The target was a DUF427-domain-containing protein from Dothideomycetes: MPIATALVNGHIVASTTTPETVDGNLYFPPSSLTKSYFTPTDTKTHCPYKGDASYYTITTNNTEVKDAAWYYPEPRAGFEKIKGYVAFYKGKAGVEVKNE

The starting antibody Fv, numbered sequentially along each chain, was: VH: QVQLVQSGAEVKKPGSSVKVSCKASGGDFSKYGISWVRQAPGQGLEWMGGIFIIIGEINYAQKFQGRVTITADESTSTAYMELSSLRSEDTAVYYCARALYDERKKRYYYYGPFGIWGQGTTVTVSS VL: QSALTQPASVSASPGQSITISCTGTSSDIVLFDYVSWYQQHPGKAPKLLIFDVSKRPSGVSHRFSGSKSGNTASLTISGLQAEDEADYYCSSVTSNGTDVFGTGTKVTVL

Modelled complex:
């Protein structure tokens, strides 16, 4: 059974066996986060299909990766399964997502 | 005063490739969607594809799927569009365009609407 | 073929109002809540006039207004001026997550 894992600068910040996959991104349940690493930001993006995404900065050992993760607090119809689930910015230095 | 500055005009032979760059000034490069739009002489605007860096999504118009590659380099705030297997009908002005930030709702759009456009890059394909 | 069709040309005298239509023409679904309008003068990049059907970006004249009804969006230019002579394009998002531009309308000021 594969385990989805998100790492930031080598620290595991989320882990679950029950991720959702949408548009090539793994979405982690809120319960799978080590919340102490996560700080909400003011960044907001708009997808015509999914709705408005909100963002977290992730801080590990005094190193931060700004806007390193996103979630949809009120997704549009058809995307209810990822409400509050967190996906990670894989292209950012220090951010890694595995499903192994 | 945000600007998108594109690389210079290119003359290419059929069958070759072209890679056009688009350097963005100002902050928040990864939060803006960047699209590529072309316009053949005397013709309308044609959306080719776009990249939304912060969530890692790239989309291409079906017509260009398999021939176009859109990438970005955050360290230089530069987006790229590469079009391969060039033909004479690919002769056009190629624009990069940045998706809008909606000041009223304080949010960045994925792709369109396009609030900022590059100056355009003329690509001429001739033998 | 484009999923969005516009009239090829529209003309009027200075001071008049014109309306440019933008109509879905295929079985593809266009999300008309996201229609934008662009103005393009010869040799220049397009300029955003209207987004989300009816919203104006900062710095765009109130003479430009947008609306929609069903599968048709409209741009109205009131108080037509010589500088409004340009090409106009609508644009929106398709159900497949791509953008599309309309066929374009040349506005001539008589």
């Amino acid at each position: 059974m594969p385990i989805a894992t998100a790492l930031v600068n080598g620290h595991i910040v989320a882990s679950t066996t029950t991720p959702e996959t949408v548009d090539g991104n793994l979405y982690f349940p809120p319960s799978s986060l080590t919340k102490s690493y996560f700080t909400p930001t003011d960044t907001k993006t708009h997808c015509p299909y999914k709705g408005d995404a909100s963002y977290y900065t992730i801080t590990t050992n005094n190193t931060e990766v700004k806007d390193a993760a996103w979630y949809y607090p009120e997704p549009r119809a058809g995307f209810e399964k990822i409400k509050g689930y967190v996906a990670f910015y894989k292209g950012k230095a220090g951010v890694e997502v595995k499903n192994e | 005063q945000v600007q998108l500055v594109q690389s210079g005009a290119e003359v290419k032979k059929p069958g070759s490739s072209v890679k056009v760059s688009c350097k963005a000034s100002g902050g928040d490069f990864s939060k803006y969607g960047i699209s590529w739009v072309r316009q053949a002489p005397g013709q309308g605007l044609e959306w080719m594809g776009g990249i939304f860096i912060i969530i890692g999504e790239i989309n291409y118009a079906q017509k260009f799927q398999g021939r176009v590659t859109i990438t970005a380099d955050e360290s230089t705030s530069t987006a790229y569009m590469e079009l391969s297997s060039l033909r004479s009908e690919d002769t056009a002005v190629y624009y990069c365009a940045r998706a809008l930030y909606d000041e009223r709702k304080k949010r960045y759009y994925y792709y369109g609407p396009f609030g900022i456009w590059g100056q355009g890059t003329t690509v001429t394909v001739s033998s | 073929q484009s999923a969005l069709t516009q009239p090829a040309s529209v003309s009027a005298s200075p001071g008049q109002s014109i309306t440019i239509s933008c109509t879905g023409t295929s079985s593809d679904i266009v999300l008309f809540d996201y229609v934008s309008w662009y103005q393009q003068h010869p040799g220049k990049a397009p300029k955003l006039l209207i987004f989300d059907v009816s919203k104006r970006p900062s710095g765009v004249s109130h003479r430009f207004s947008g609306s929609k009804s069903g599968n048709t969006a409209s741009l109205t230019i009131s108080g037509l001026q010589a500088e409004d002579e340009a090409d106009y394009y609508c644009s929106s998002v398709t159900s497949n997550g791509t953008d599309v531009f309309g066929t374009g309308t040349k506005v001539t000021v008589l």

All structures and effects on binding were predicted computationally rather than measured.

The first variant combined VH I54D and R107N. Ile54 had rested on target Tyr55, Asp67 and Tyr89, while Arg107 contacted target Lys44 and His46 and formed a salt bridge with Asp52. The predicted effect was strongly negative, and the starting design remained the parent. No reliable pose emerged, but losing both nonpolar packing and a charge pair was a plausible cause.

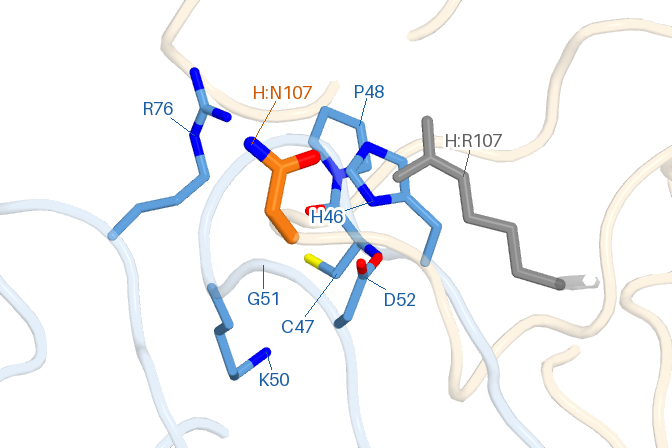
VH R107N on the parent's pose, with the old side chain gray, the new one orange and target residues, including His46 and Asp52, blue. The close-ups each come from a single predicted structure, whose polar contacts are dashed; some don't hold up in repeat predictions, and the text doesn't count them.

VH S30R, K31R and I54V came next. Ser30 had no stable partner, Lys31 engaged target Thr43 and Asp67, and Ile54 lay against target Tyr55, Asp67 and Tyr89. The predicted effect was negative. Both arginines paired with target Asp67, but Val54 reached only target Tyr55, and VH Tyr110 lost its hydrogen bond to target Tyr72. The added salt bridges apparently could not compensate.

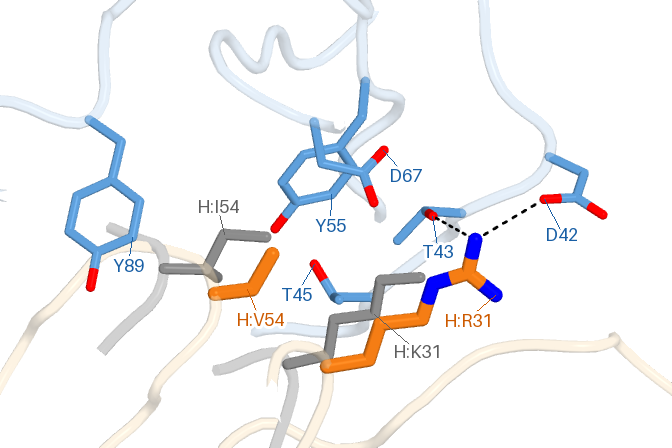
VH I54V and K31R beside target Thr43, Tyr55 and Asp67.

Another variant joined VH S30N and Y110I with VL N96V. Ser30 and Asn96 had little or no contact, whereas Tyr110 touched target His46, Cys47 and Tyr72. With a positive predicted effect, this became the parent. Ile110 kept the backbone hydrogen bond to target His46 and packed against Thr45 and Cys47, while the other new residues stayed peripheral. A smaller side chain may have fitted this strand better, although no mutation was tested alone.

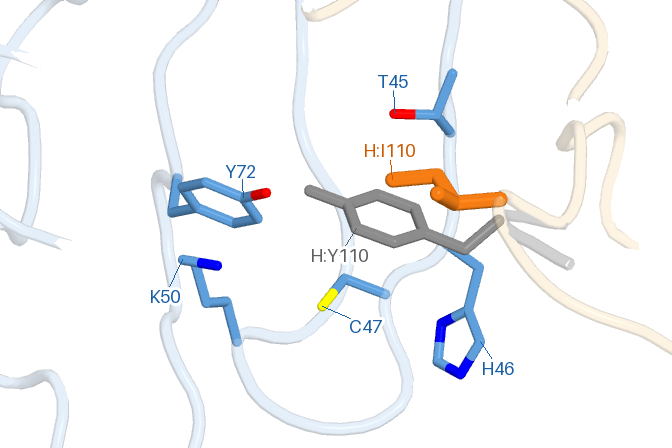
VH Y110I beside target Thr45, His46 and Cys47.

VH N30F and VL L31F replaced an asparagine grazing target Tyr89 and Lys92 and a leucine resting on target Tyr49. The pair had a negative predicted effect. VL Phe31 covered target Pro48 and Tyr49, but VL Thr94 and Gly97 lost their backbone hydrogen bonds to Tyr49, suggesting that the larger ring disturbed its seating.

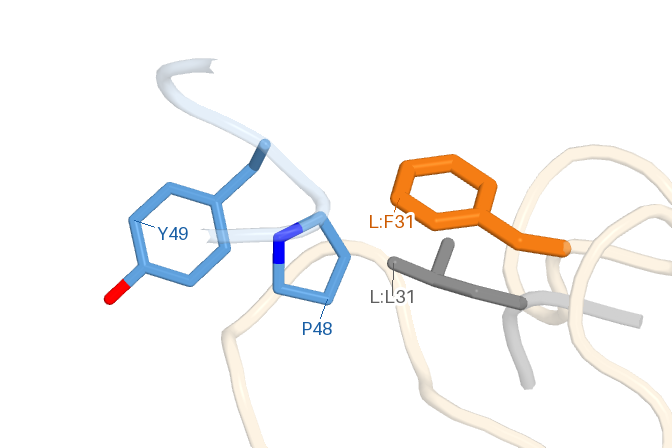
VL L31F beside target Pro48 and Tyr49.

VH I54T and R107W altered the isoleucine on target Tyr55 and the arginine paired with target Asp52. The predicted effect was negative. Thr54 touched target Tyr55 and Tyr89. Trp107 still lay against target Lys44 and His46, but without the hydrogen bond or salt bridge. Bulk was probably a poor substitute for arginine's polar chemistry.

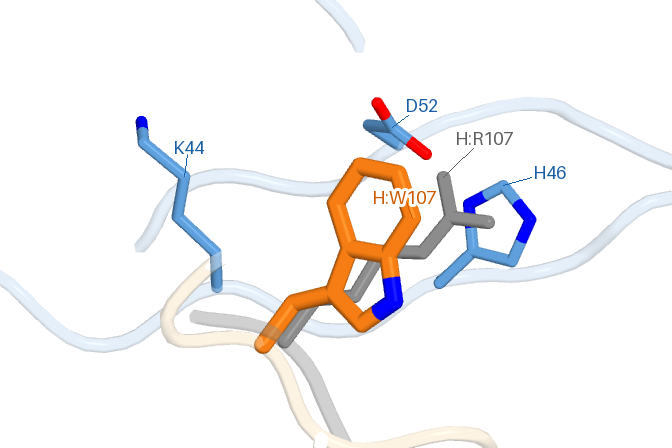
VH R107W beside target Lys44, His46 and Asp52.

VH I54V, E57K and Y108D were then combined. Ile54 had touched target Tyr55, Glu57 sat near the similarly charged target Asp23, and Tyr108 paired its backbone with target Lys44 and His46. A strongly negative effect was predicted, with no dependable pose. Aspartate may have unsettled the backbone pairing, masking any benefit of removing the repulsion.

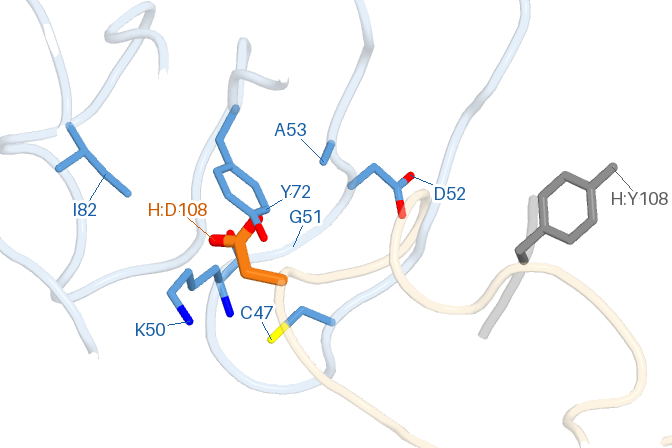
VH Y108D on the parent's pose, near target Lys50, Asp52 and Tyr72.

VH Y111P and VL T98I replaced a tyrosine lying on target Pro48 and Tyr49 and a threonine brushing Tyr49. Their predicted effect was large and negative. Pro111 only skimmed target Pro48, Ile98 made no lasting contact, and VH Ile110 left target Cys47. Proline probably both removed useful surface and distorted the loop.

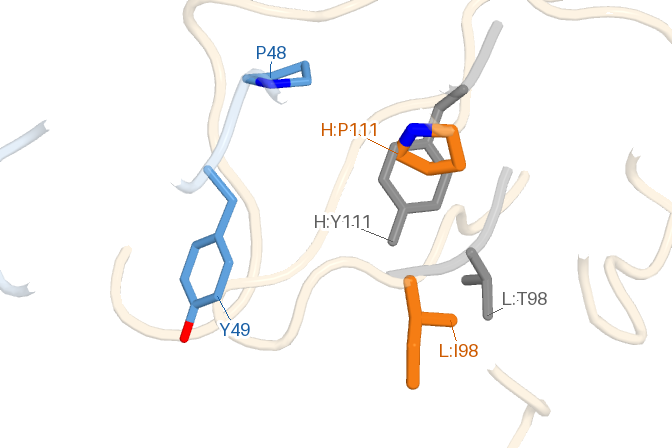
VH Y111P and VL T98I near target Pro48 and Tyr49.

VH I55R and I110E introduced charges where Ile55 had touched target Trp70 and Ile110 had lain along target Thr45 to Cys47. The predicted effect was positive, and both were carried forward. Arg55 stayed on target Trp70 and added hydrogen bonds to target Tyr55 and Tyr72, while Glu110 preserved the backbone pairing. VH Glu57 also no longer sat close to target Asp23. Arginine's long stem and polar tip seemed suited to this patch of rings and hydroxyls.

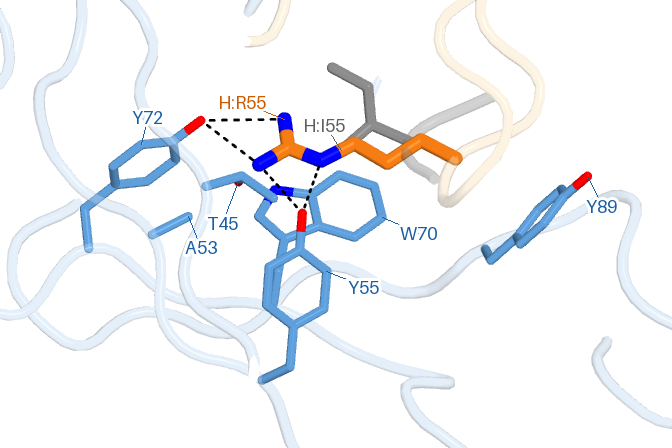
VH I55R among target Tyr55, Trp70 and Tyr72.

VH R55Y and Y108F changed that arginine and the tyrosine paired with target Lys44 and His46. Here the predicted effect was negative. Phe108 retained the backbone bonds. The new VH tyrosine reached target Trp70 and Tyr72 but made no hydrogen bond to target Tyr55, and VH Glu57 again approached target Asp23. Either difference could have contributed.

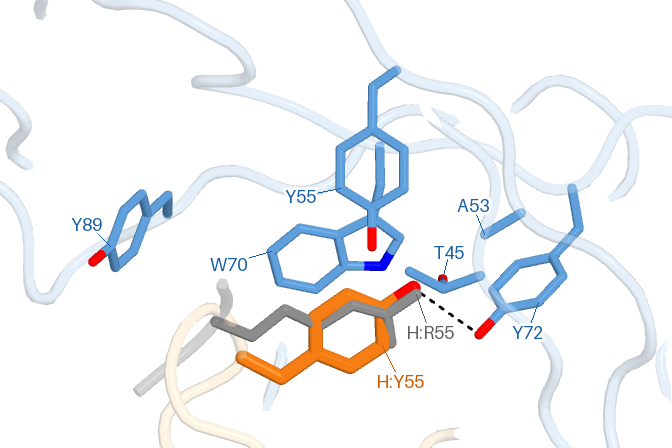
VH R55Y among target Tyr55, Trp70 and Tyr72.

VH I54T was next combined with VL Y34N and V93M. Ile54 had contacted target Tyr55 and Asp67, Tyr34 target His46 and Pro48, and Val93 target Pro48 and Tyr49. The combination had a negative predicted effect. Met93 kept its partners, but Thr54 lost target Asp67 and Asn34 lost target His46, presumably because the shorter side chains lacked reach.

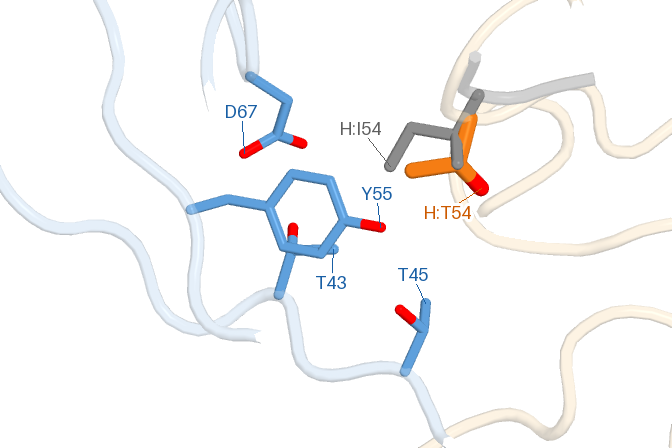
VH I54T beside target Tyr55 and Asp67.

VH G56D and Y109R replaced a glycine grazing target Tyr89 and a tyrosine resting on target His46. The predicted effect was negative. Asp56 packed against target Tyr89 and Arg109 stayed on target His46, but VH Arg55 lost its hydrogen bond to target Tyr55. Replacing the flexible glycine may have shifted its neighbor.

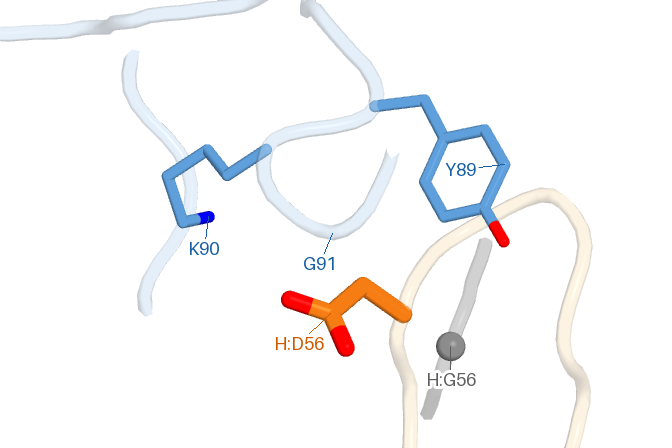
VH G56D beside target Tyr89, Lys90 and Gly91.

VH I53P and E103K were tested with VL G97Y. Ile53 had brushed target Tyr89, Gly97 had brushed target Tyr49, and Glu103 had no regular partner. A positive effect was predicted, making this the new parent. Tyr97 hydrogen-bonded to target Asp23 and Lys50 and packed against Asp23, Cys47 and Tyr49. Since Pro53 and Lys103 remained peripheral, the tyrosine was the likeliest contributor, although VH Arg55 also gained a hydrogen bond to target Thr45.

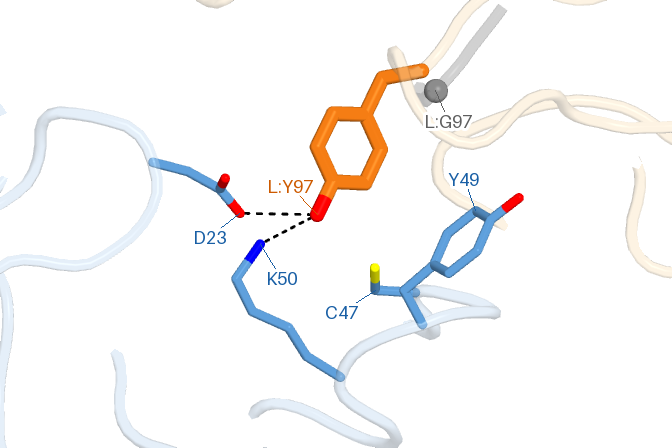
VL G97Y among target Asp23, Cys47, Tyr49 and Lys50.

VH Y108E was combined with VL Y34I and Y97E. These tyrosines had hydrogen-bonded, respectively, to the target's Lys44 and His46 backbone, to His46 and Arg76, and to Asp23 and Lys50. The predicted effect was strongly negative. The complex could not be modeled with confidence, so lost aromatic packing and added negative charge were only possible explanations.

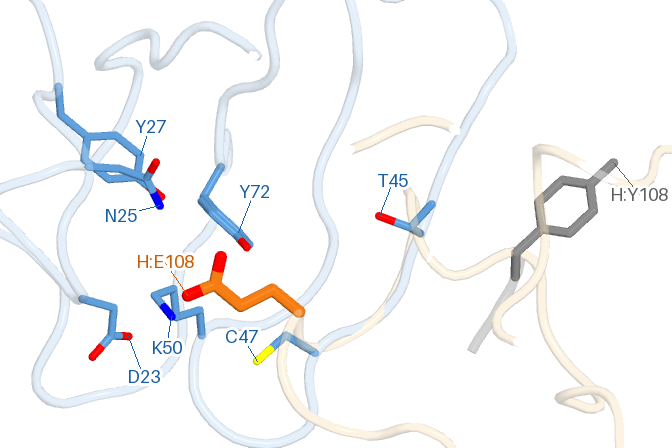
VH Y108E on the parent's pose, near target Asp23, Thr45 and Lys50.

VH Y108E was also tried with VH K31T and G56K. Tyr108 had paired with the target strand, Lys31 had bonded to target Thr43, and Gly56 had skimmed target Tyr89. Again the predicted effect was strongly negative, with no trustworthy pose. This matched the earlier variants with an acid at VH 108, casting suspicion on that charge.

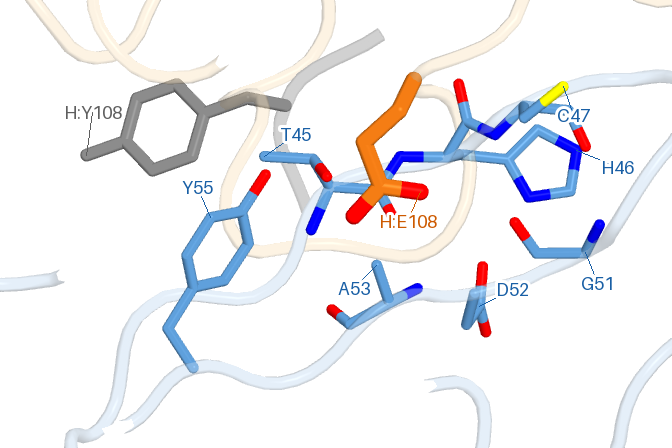
VH Y108E on the parent's pose, near target Thr45, His46 and Asp52.

VH R55T and R107E, with VL Y97I, altered the residues engaging the target's Trp70 patch, Asp52, and Asp23 and Lys50, respectively. Together they had a negative predicted effect. Thr55 lost arginine's hydrogen bonds, though its backbone reached target Asn25, and Ile97 touched only target Tyr49. Glu107 faced target Asp52, probably turning attraction into repulsion.

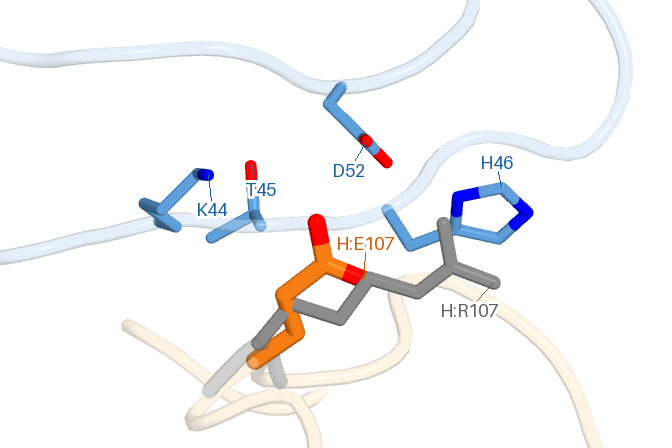
VH R107E beside target Lys44, His46 and Asp52.

VH P53L and R107E were joined with VL Y97H. Pro53 had grazed target Tyr89, Arg107 had bonded to target His46 and Asp52, and Tyr97 had bridged target Asp23 and Lys50. The predicted effect was large and negative. Leu53 gained a backbone bond to target Tyr89, but Glu107 lost target His46 and sat against Asp52. His97 kept target Asp23 and Tyr49 while losing Cys47 and Lys50. Repulsion and shorter reach probably acted together.

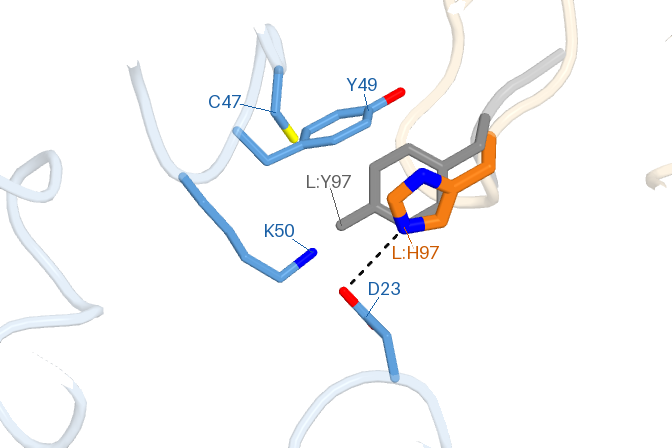
VL Y97H among target Asp23, Cys47, Tyr49 and Lys50.

VH K31Q and Y108Q replaced the lysine on target Thr43 and the tyrosine paired with target Lys44 and His46. A strongly negative effect was predicted. The hydrogen bonds at both positions survived, and Gln108 touched target Thr45, although Gln31 no longer packed against target Thr43. These contacts did not explain so large a decline.

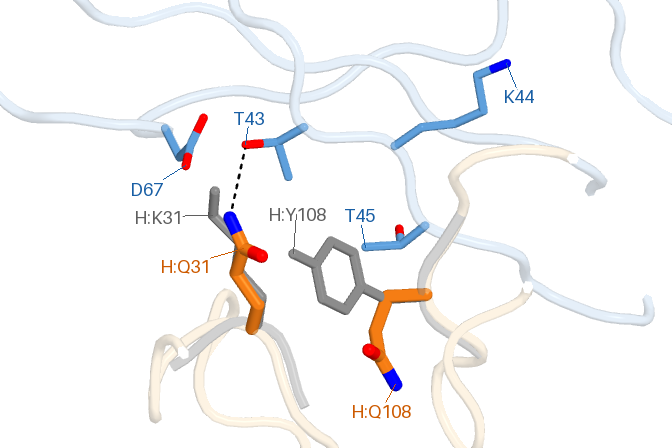
VH Y108Q and K31Q near target Thr43, Lys44 and Thr45.

The best design carried VH S30N, I53P, I55R, E103K and Y110E with VL N96V and G97Y, and their predicted effect relative to the start was strongly positive. Its sequence was: VH: QVQLVQSGAEVKKPGSSVKVSCKASGGDFNKYGISWVRQAPGQGLEWMGGIFPIRGEINYAQKFQGRVTITADESTSTAYMELSSLRSEDTAVYYCARALYDKRKKRYYEYGPFGIWGQGTTVTVSS VL: QSALTQPASVSASPGQSITISCTGTSSDIVLFDYVSWYQQHPGKAPKLLIFDVSKRPSGVSHRFSGSKSGNTASLTISGLQAEDEADYYCSSVTSVYTDVFGTGTKVTVL

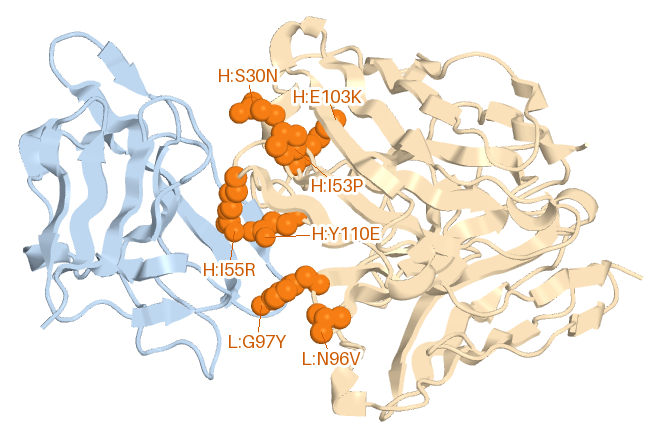
The final complex, with the target pale blue, the binder pale orange and side chains that differ from the start as orange spheres.

The predictions favored a binder that paired the backbone of VH 108 and 110 with target Lys44 and His46, flanked by a positive VH Arg107 facing target Asp52. Position 110 accepted isoleucine or glutamate, whereas 108 fared best as tyrosine. On the target's aromatic patch, they favored a full-sized nonpolar VH Ile54 beside a long hydrogen-bond donor, VH Arg55. Target Pro48 and Tyr49 were best enclosed by VH Tyr111, VL Leu31 and the backbone of VL 93 to 95, with VL Tyr34 reaching target His46 and VL Tyr97 bridging target Asp23 and Lys50.

The predictions disfavored acids at VH 107 or 108, proline at VH 111, added bulk at VH 56 or VL 31, and smaller side chains at VH 54, VL 34 or VL 97. Because every variant combined mutations, each preference for a single position remained an inference.